The target is a bacterial protein annotated as ribonucleoside-diphosphate reductase, and the binder is a nanobody (VHH).

Target sequence: MHAIIYTKPNCPKCRLTDARLSMPHTTRLATDDDYTRFRAKGYQSMPVVQVYRGGTVVDEWSDLQVDSINRWNHA

Starting nanobody sequence: QVQLVQSGGGLVQAGGSLRLSCAASVRLSDIEIMGWYRQAPGKQRELVADITNGGTTAYADSGKGRFTISRDNAKNTVYLQMNRLKPEDTAVYYCHARLLGDTSVDAWGQGTQVTVSS

Folding the sequences together gives this model.
């Protein structure tokens, strides 16, 4: 399993998410296309995190979610 | 290496309050992120509260509205104020810090027991 953390410039919540998520992950600065996709899903705050198993998203969230971080750190 | 020295904790009745302290051996401005984990008997360690060097905070739902994390840069100390304590808050609480820069070196405090009686 691998997570992608989509970030924006000057994002303390993105730094917290990156620092505290212990599962394998990478960070990626969101592109305009990424913002369009995320707004279409109703996400209004960065970061956006997507957890993949193979090519399938198995979990995702927006904003800083300590309970989601704890869940995947325990997985 | 950064040393984190915890104080506070102890036994308190349900509904009571405690303030945990975590003093760092370096300036807090050199620490990117400090936070508190807790581990109850038979459970995995979990993140409870976090704070960045810029003052951005985050909380687990279990403590949201009851717990407040704060920093005092003059004392190189981070505090966790815990109000309206419940028996389920009983755990060993650990302070944790990540330094600024190109390192994943983390520091842990020694742990302090918080016991909430009914």
């Amino acid at each position: 399993m691998h997570a992608i953390i989509y970030t924006k410039p000057n994002c303390p919540k993105c730094r917290l998410t990156d620092a505290r998520l212990s599962m394998p992950h990478t960070t990626r600065l969101a592109t305009d296309d990424d913002y369009t996709r995320f707004r279409a899903k109703g996400y209004q705050s960065m970061p956006v995190v997507q957890v993949y198993r193979g090519g399938t998203v198995v979990d995702e969230w927006s904003d800083l979610q300590v309970d989601s971080i704890n869940r995947w750190n325990h997985a | 290496q950064v040393q984190l020295v915890q104080s506070g904790g102890g036994l308190v009745q349900a509904g009571g309050s405690l303030r945990l302290s975590c003093a760092a051996s370096v300036r807090l401005s050199d620490i990117e992120i400090m936070g508190w984990y807790r581990q109850a008997p038979g459970k995995q360690r979990e993140l409870v509260a976090d704070i960045t060097n810029g003052g951005t905070t985050a909380y687990a739902d279990s403590g949201k509205g009851r717990f407040t994390i704060s920093r005092d840069n003059a004392k190189n100390t981070v505090y966790l104020q815990m109000n309206r304590l419940k028996p389920e808050d009983t755990a060993v609480y650990y302070c944790h810090a990540r330094l600024l820069g190109d390192t994943s070196v983390d520091a842990w405090g020694q742990g302090t027991q918080v016991t909430v009686s009914s």

The site is almost entirely helical. It comprises the target's P12, K13, R15, L16, A19 and R20, a second stretch formed by V66, D67, I69, N70, N73 and H74, and the loop residue L64. Residues are numbered sequentially along each chain, without an antibody numbering scheme.

All structures and outcomes here come from a structural model, and although plausible, they have not been checked by experiment. Each candidate carries one replacement in the nanobody and is compared with the template, the best design up to that point.

The first candidate changes D to E at position 50 in CDR2, where the aspartate lies against the target's L16 and R20 and forms a salt bridge with the latter. Predicted affinity is lower. The model cannot place this nanobody with confidence, so the cause is uncertain, but the longer side chain may hold its charge in an unsuitable spot.

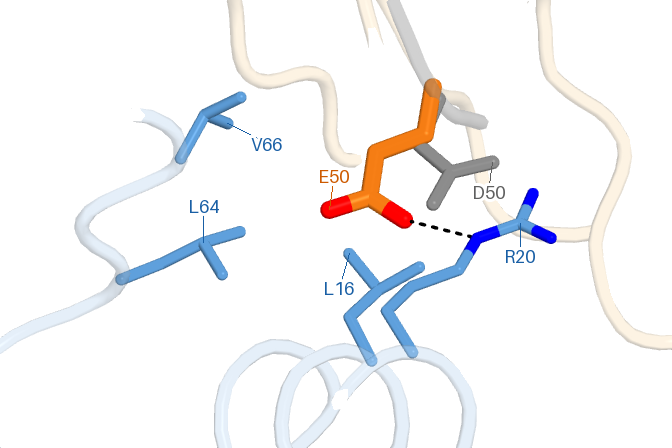
D to E at position 50 near the target's L16, R20, L64 and V66, with the old side chain gray, the new one orange and target residues blue. The close-ups each come from a single predicted structure, whose polar contacts are dashed; the text follows the consensus of the predictions, so the two can differ.

Also in CDR2, G to D at position 54 replaces a glycine that has no lasting contact with the target. This candidate outperforms the template in silico and takes its place. The aspartate rests against the target's P12 and forms a salt bridge with R15, suggesting that a small acid suits this positively charged patch.

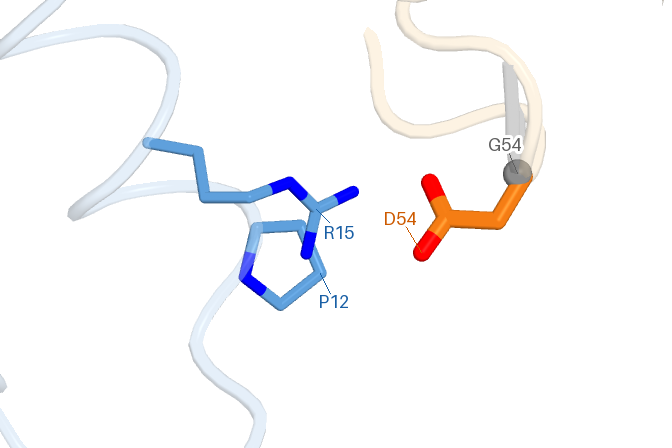
G to D at position 54, beside the target's P12 and R15.

In CDR3, H to Y at position 96 exchanges a histidine that hydrogen-bonds to the target's R20. The candidate is predicted to bind much worse. No reliable complex emerges, and one possibility is that the larger ring has too little room beside the arginine.

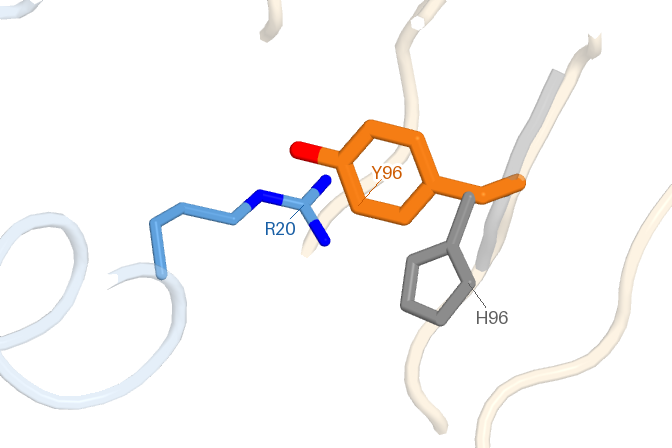
H to Y at position 96, overlaid on the template's pose with the target's R20.

E to D at position 32 shortens a CDR1 side chain that forms a salt bridge with the target's R15. Predicted affinity is higher, and the replacement is carried forward. The salt bridge survives, while the nanobody's framework residue Y37 gains a hydrogen bond to the target's R20. The shorter acid may let the two surfaces settle together more favorably.

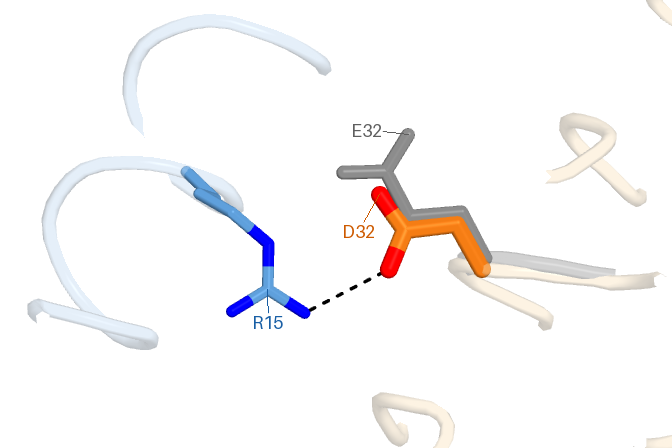
E to D at position 32, with the target's R15.

The CDR2 threonine altered by T to I at position 56 leans on the target's P12. Predicted affinity is essentially unchanged, and the threonine stays. Isoleucine touches the same proline, so neither the hydroxyl nor extra hydrophobic bulk appears to matter much here.

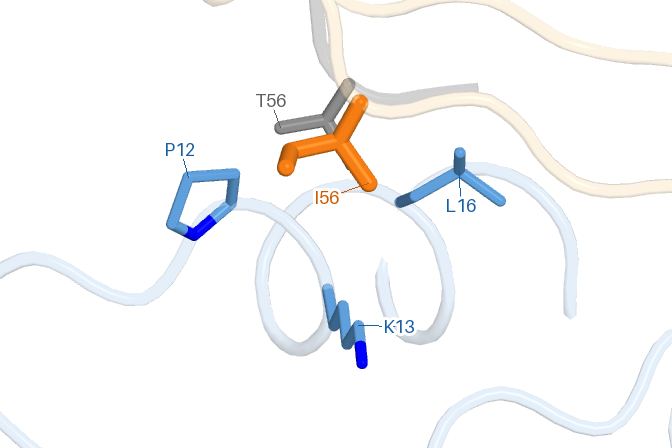
T to I at position 56, near the target's P12, K13 and L16.

D to Q at position 54 removes the charge from a residue whose only steady contact in the current template is the target's P12. The candidate underperforms in silico. Glutamine hydrogen-bonds to the target's R15, but the nanobody's Y37 loses its bond to R20. A negative charge near R15 may be useful even without a persistent salt bridge.

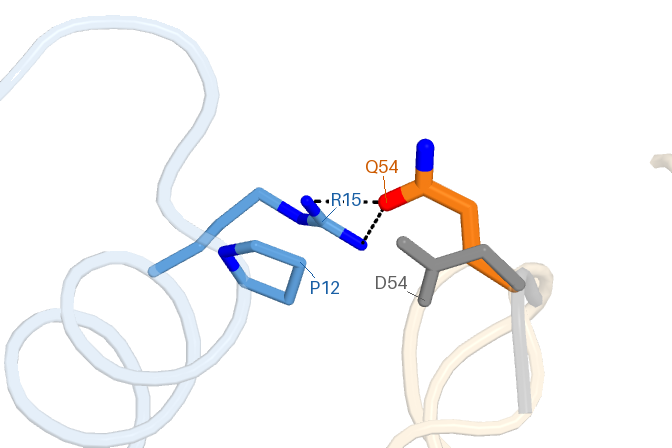
D to Q at position 54, alongside the target's P12 and R15.

R to V at position 98 replaces a CDR3 arginine that lies against the target's A19. The result is predicted to bind worse. Valine only grazes the target's R20, and the salt bridge from the nanobody's D32 to R15 disappears. Arginine's long reach probably helps to keep this side of the interface seated.

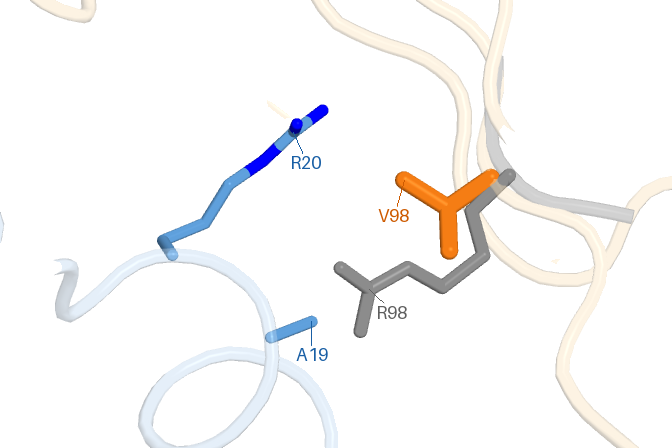
R to V at position 98, with the target's A19 and R20.

With D to W at position 54, a large aromatic ring takes the place of the aspartate next to the target's P12. Predicted affinity is much lower, and the model settles on no dependable binding mode. Tryptophan lacks the charge, as glutamine does, and its bulk may be an additional burden.

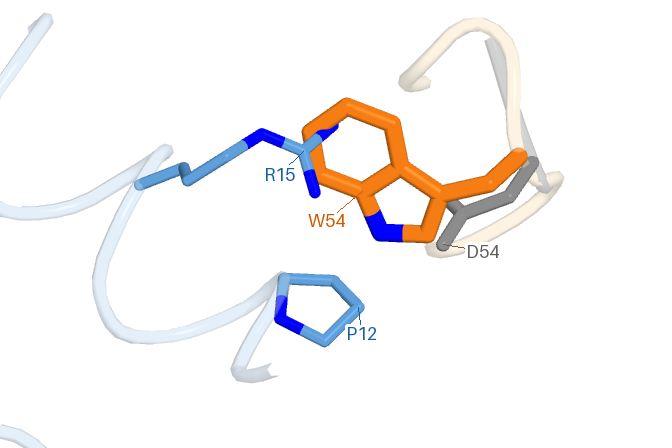
D to W at position 54, superposed on the template's pose near the target's P12 and R15.

I to F at position 33 enlarges a hydrophobic CDR1 residue that contacts the target's L16. This candidate is predicted to bind better and becomes the template. The ring spans the target's L16, A19 and R20, and the broader nonpolar contact probably explains the gain. Other nanobody residues adjust as well: D32 nestles against R15, L47 reaches I69, and T52 moves from L16 to P12, which T56 leaves. D50 keeps its salt bridge to R20 but no longer rests against it.

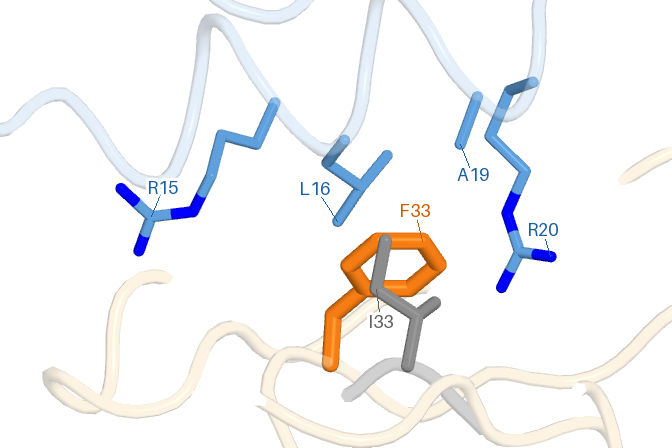
I to F at position 33, among the target's R15, L16, A19 and R20.

D to S at position 32 substitutes a neutral residue for the aspartate that both lies against the target's R15 and pairs with its charge. In silico, the candidate underperforms the template. Serine offers R15 only a hydrogen bond, apparently a poor substitute for a close salt bridge.

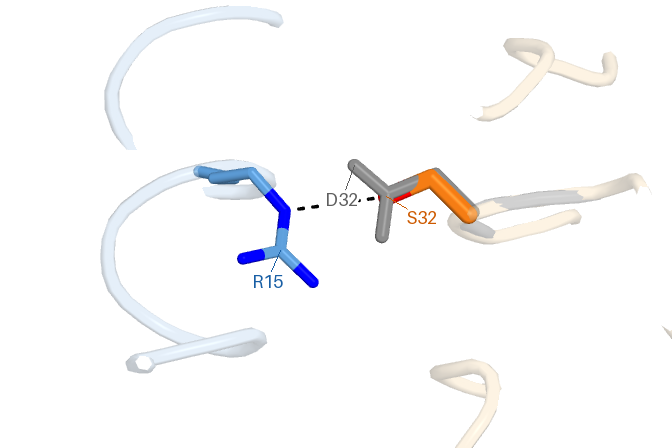
D to S at position 32, next to the target's R15.

D to G at position 50 deletes the side chain that touches the target's L16 and forms a salt bridge with R20. Predicted affinity is lower. Glycine makes no consistent contact, and although the nanobody's T52 picks up K13, its L47 loses R20 and I69. The nanobody's R98 also ends up near the like-charged R20. This position seems to need a side chain that fills the space and engages the target's arginine.

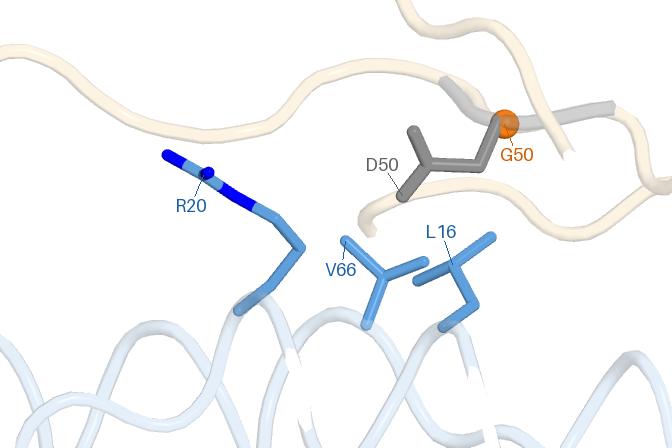
D to G at position 50, near the target's L16, R20 and V66.

G to Y at position 35 adds a ring in CDR1, where the glycine only brushes the target's R20. The candidate underperforms by a wide margin in silico. It yields no trustworthy complex, so crowding of the residues gathered around R20 is only a tentative explanation.

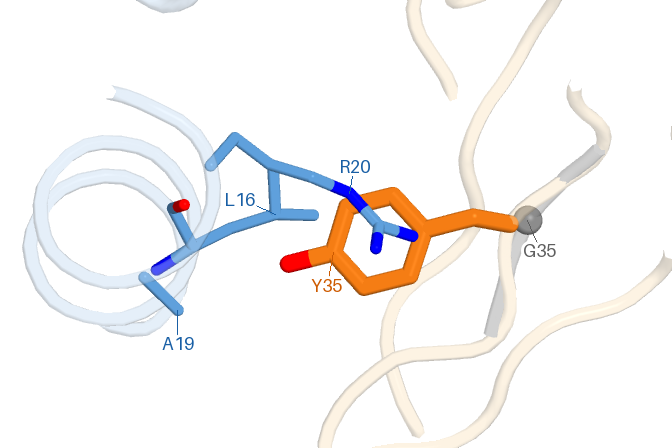
G to Y at position 35, overlaid on the template's pose with the target's L16, A19 and R20.

In CDR2, T to D at position 52 puts an acid in place of the threonine touching the target's P12. Predicted affinity is far lower. The aspartate forms a salt bridge with the target's R15 and contacts L16, but the nanobody loses the close fit of D32 with R15, L47 with I69 and D50 with L16. With D32 and D54 already nearby, another acid may compete for the same arginine and disturb the packing.

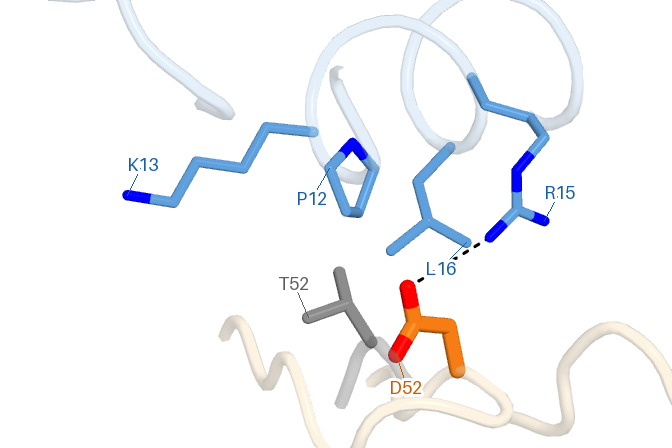
T to D at position 52, with the target's P12, K13, R15 and L16.

R to L at position 98 gives a hydrophobic substitute for the arginine resting on the target's A19. This nanobody is predicted to bind far worse. Leucine hardly reaches A19. The nanobody's F33 shifts from R20 to R15 and its A60 meets V66, while D32 loosens against R15 and L47 leaves I69. As with valine, a shorter nonpolar side chain seems unable to hold the same arrangement.

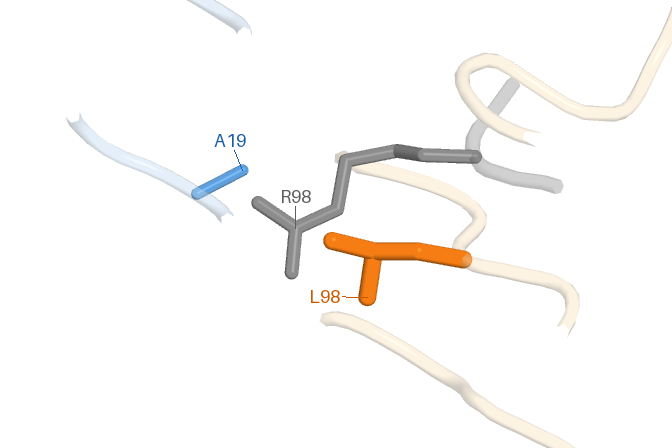
R to L at position 98, beside the target's A19.

D to Y at position 50 exchanges the aspartate, with its contact to the target's L16 and salt bridge to R20, for a neutral aromatic residue. The candidate outperforms the template in silico and is retained. Tyrosine lies against L16 and hydrogen-bonds to R20. Elsewhere in the nanobody, L47 trades V66 for N70, and F33 and Y37 draw away from R20. Charge is apparently dispensable here if the side chain covers the leucine and presents a suitably placed polar group, which glycine cannot do and glutamate may not.

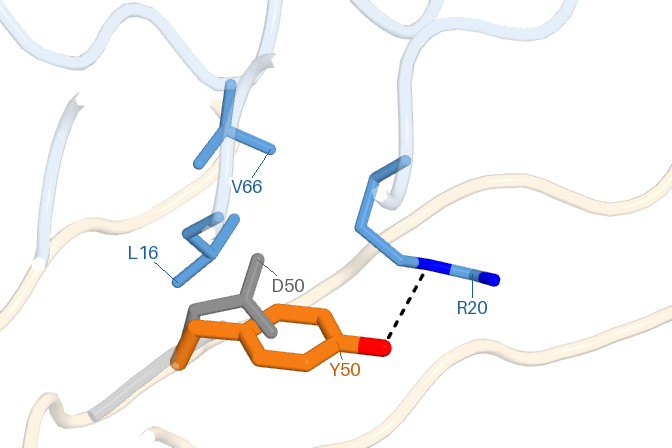
D to Y at position 50, near the target's L16, R20 and V66.

N to L at position 53 replaces a CDR2 asparagine in marginal contact with the target's P12 and R15. Predicted affinity is lower. Leucine finds no stable partner. The nanobody's F33 and Y37 return to R20 and its D54 to P12, but Y50 loses its hydrogen bond to R20 and R98 leaves A19. The cost may therefore be indirect, arising from a shift in the loop.

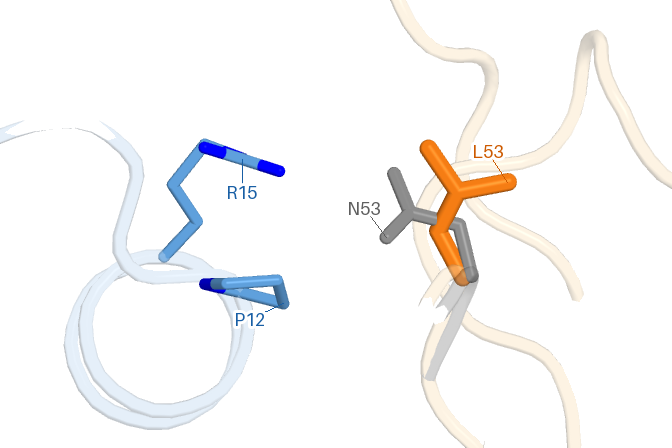
N to L at position 53, with the target's P12 and R15.

The best design overall combines E to D at position 32, I to F at position 33, D to Y at position 50 and G to D at position 54. It is predicted to bind far better than the starting nanobody, and its interface is modelled with confidence.

Final nanobody sequence: QVQLVQSGGGLVQAGGSLRLSCAASVRLSDIDFMGWYRQAPGKQRELVAYITNDGTTAYADSGKGRFTISRDNAKNTVYLQMNRLKPEDTAVYYCHARLLGDTSVDAWGQGTQVTVSS

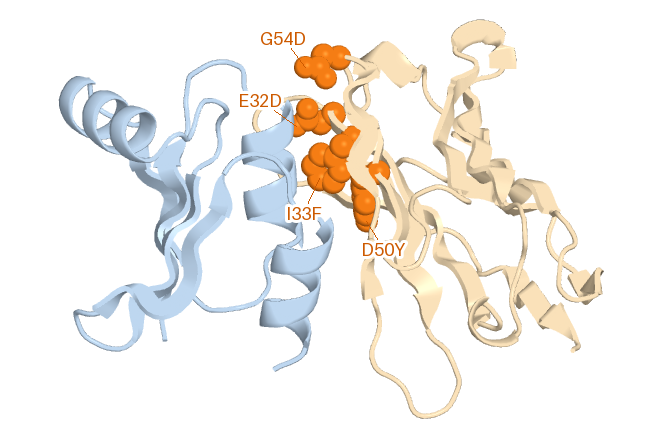
The final complex, with the target pale blue, the nanobody pale orange and the side chains that differ from the start shown as orange spheres.

For this target, the predictions favor a binder that covers the nonpolar surface of L16 and A19 while giving polar partners to the flanking R15 and R20. On the nanobody, that means a short acid at position 32 for R15, an aromatic ring at 33 over L16 and A19, and tyrosine at 50 to cover L16 and hydrogen-bond to R20. Aspartate is preferred at 54, although its lack of a steady contact in the final model leaves its role unclear. H96 and R98 are best kept, against the target's R20 and A19 respectively, while position 56 accepts threonine or isoleucine.

The nanobody's Q44, L47, A58 and D61 engage the target's second stretch and L64, with L47 also touching R20, but none of them is varied here. The predictions argue against bulky rings at nanobody positions 35, 54 and 96, glycine or glutamate at 50, serine at 32, glutamine at 54, leucine at 53, and valine or leucine at 98. They also disfavor an extra acid at 52, where a new salt bridge comes at the expense of the surrounding fit.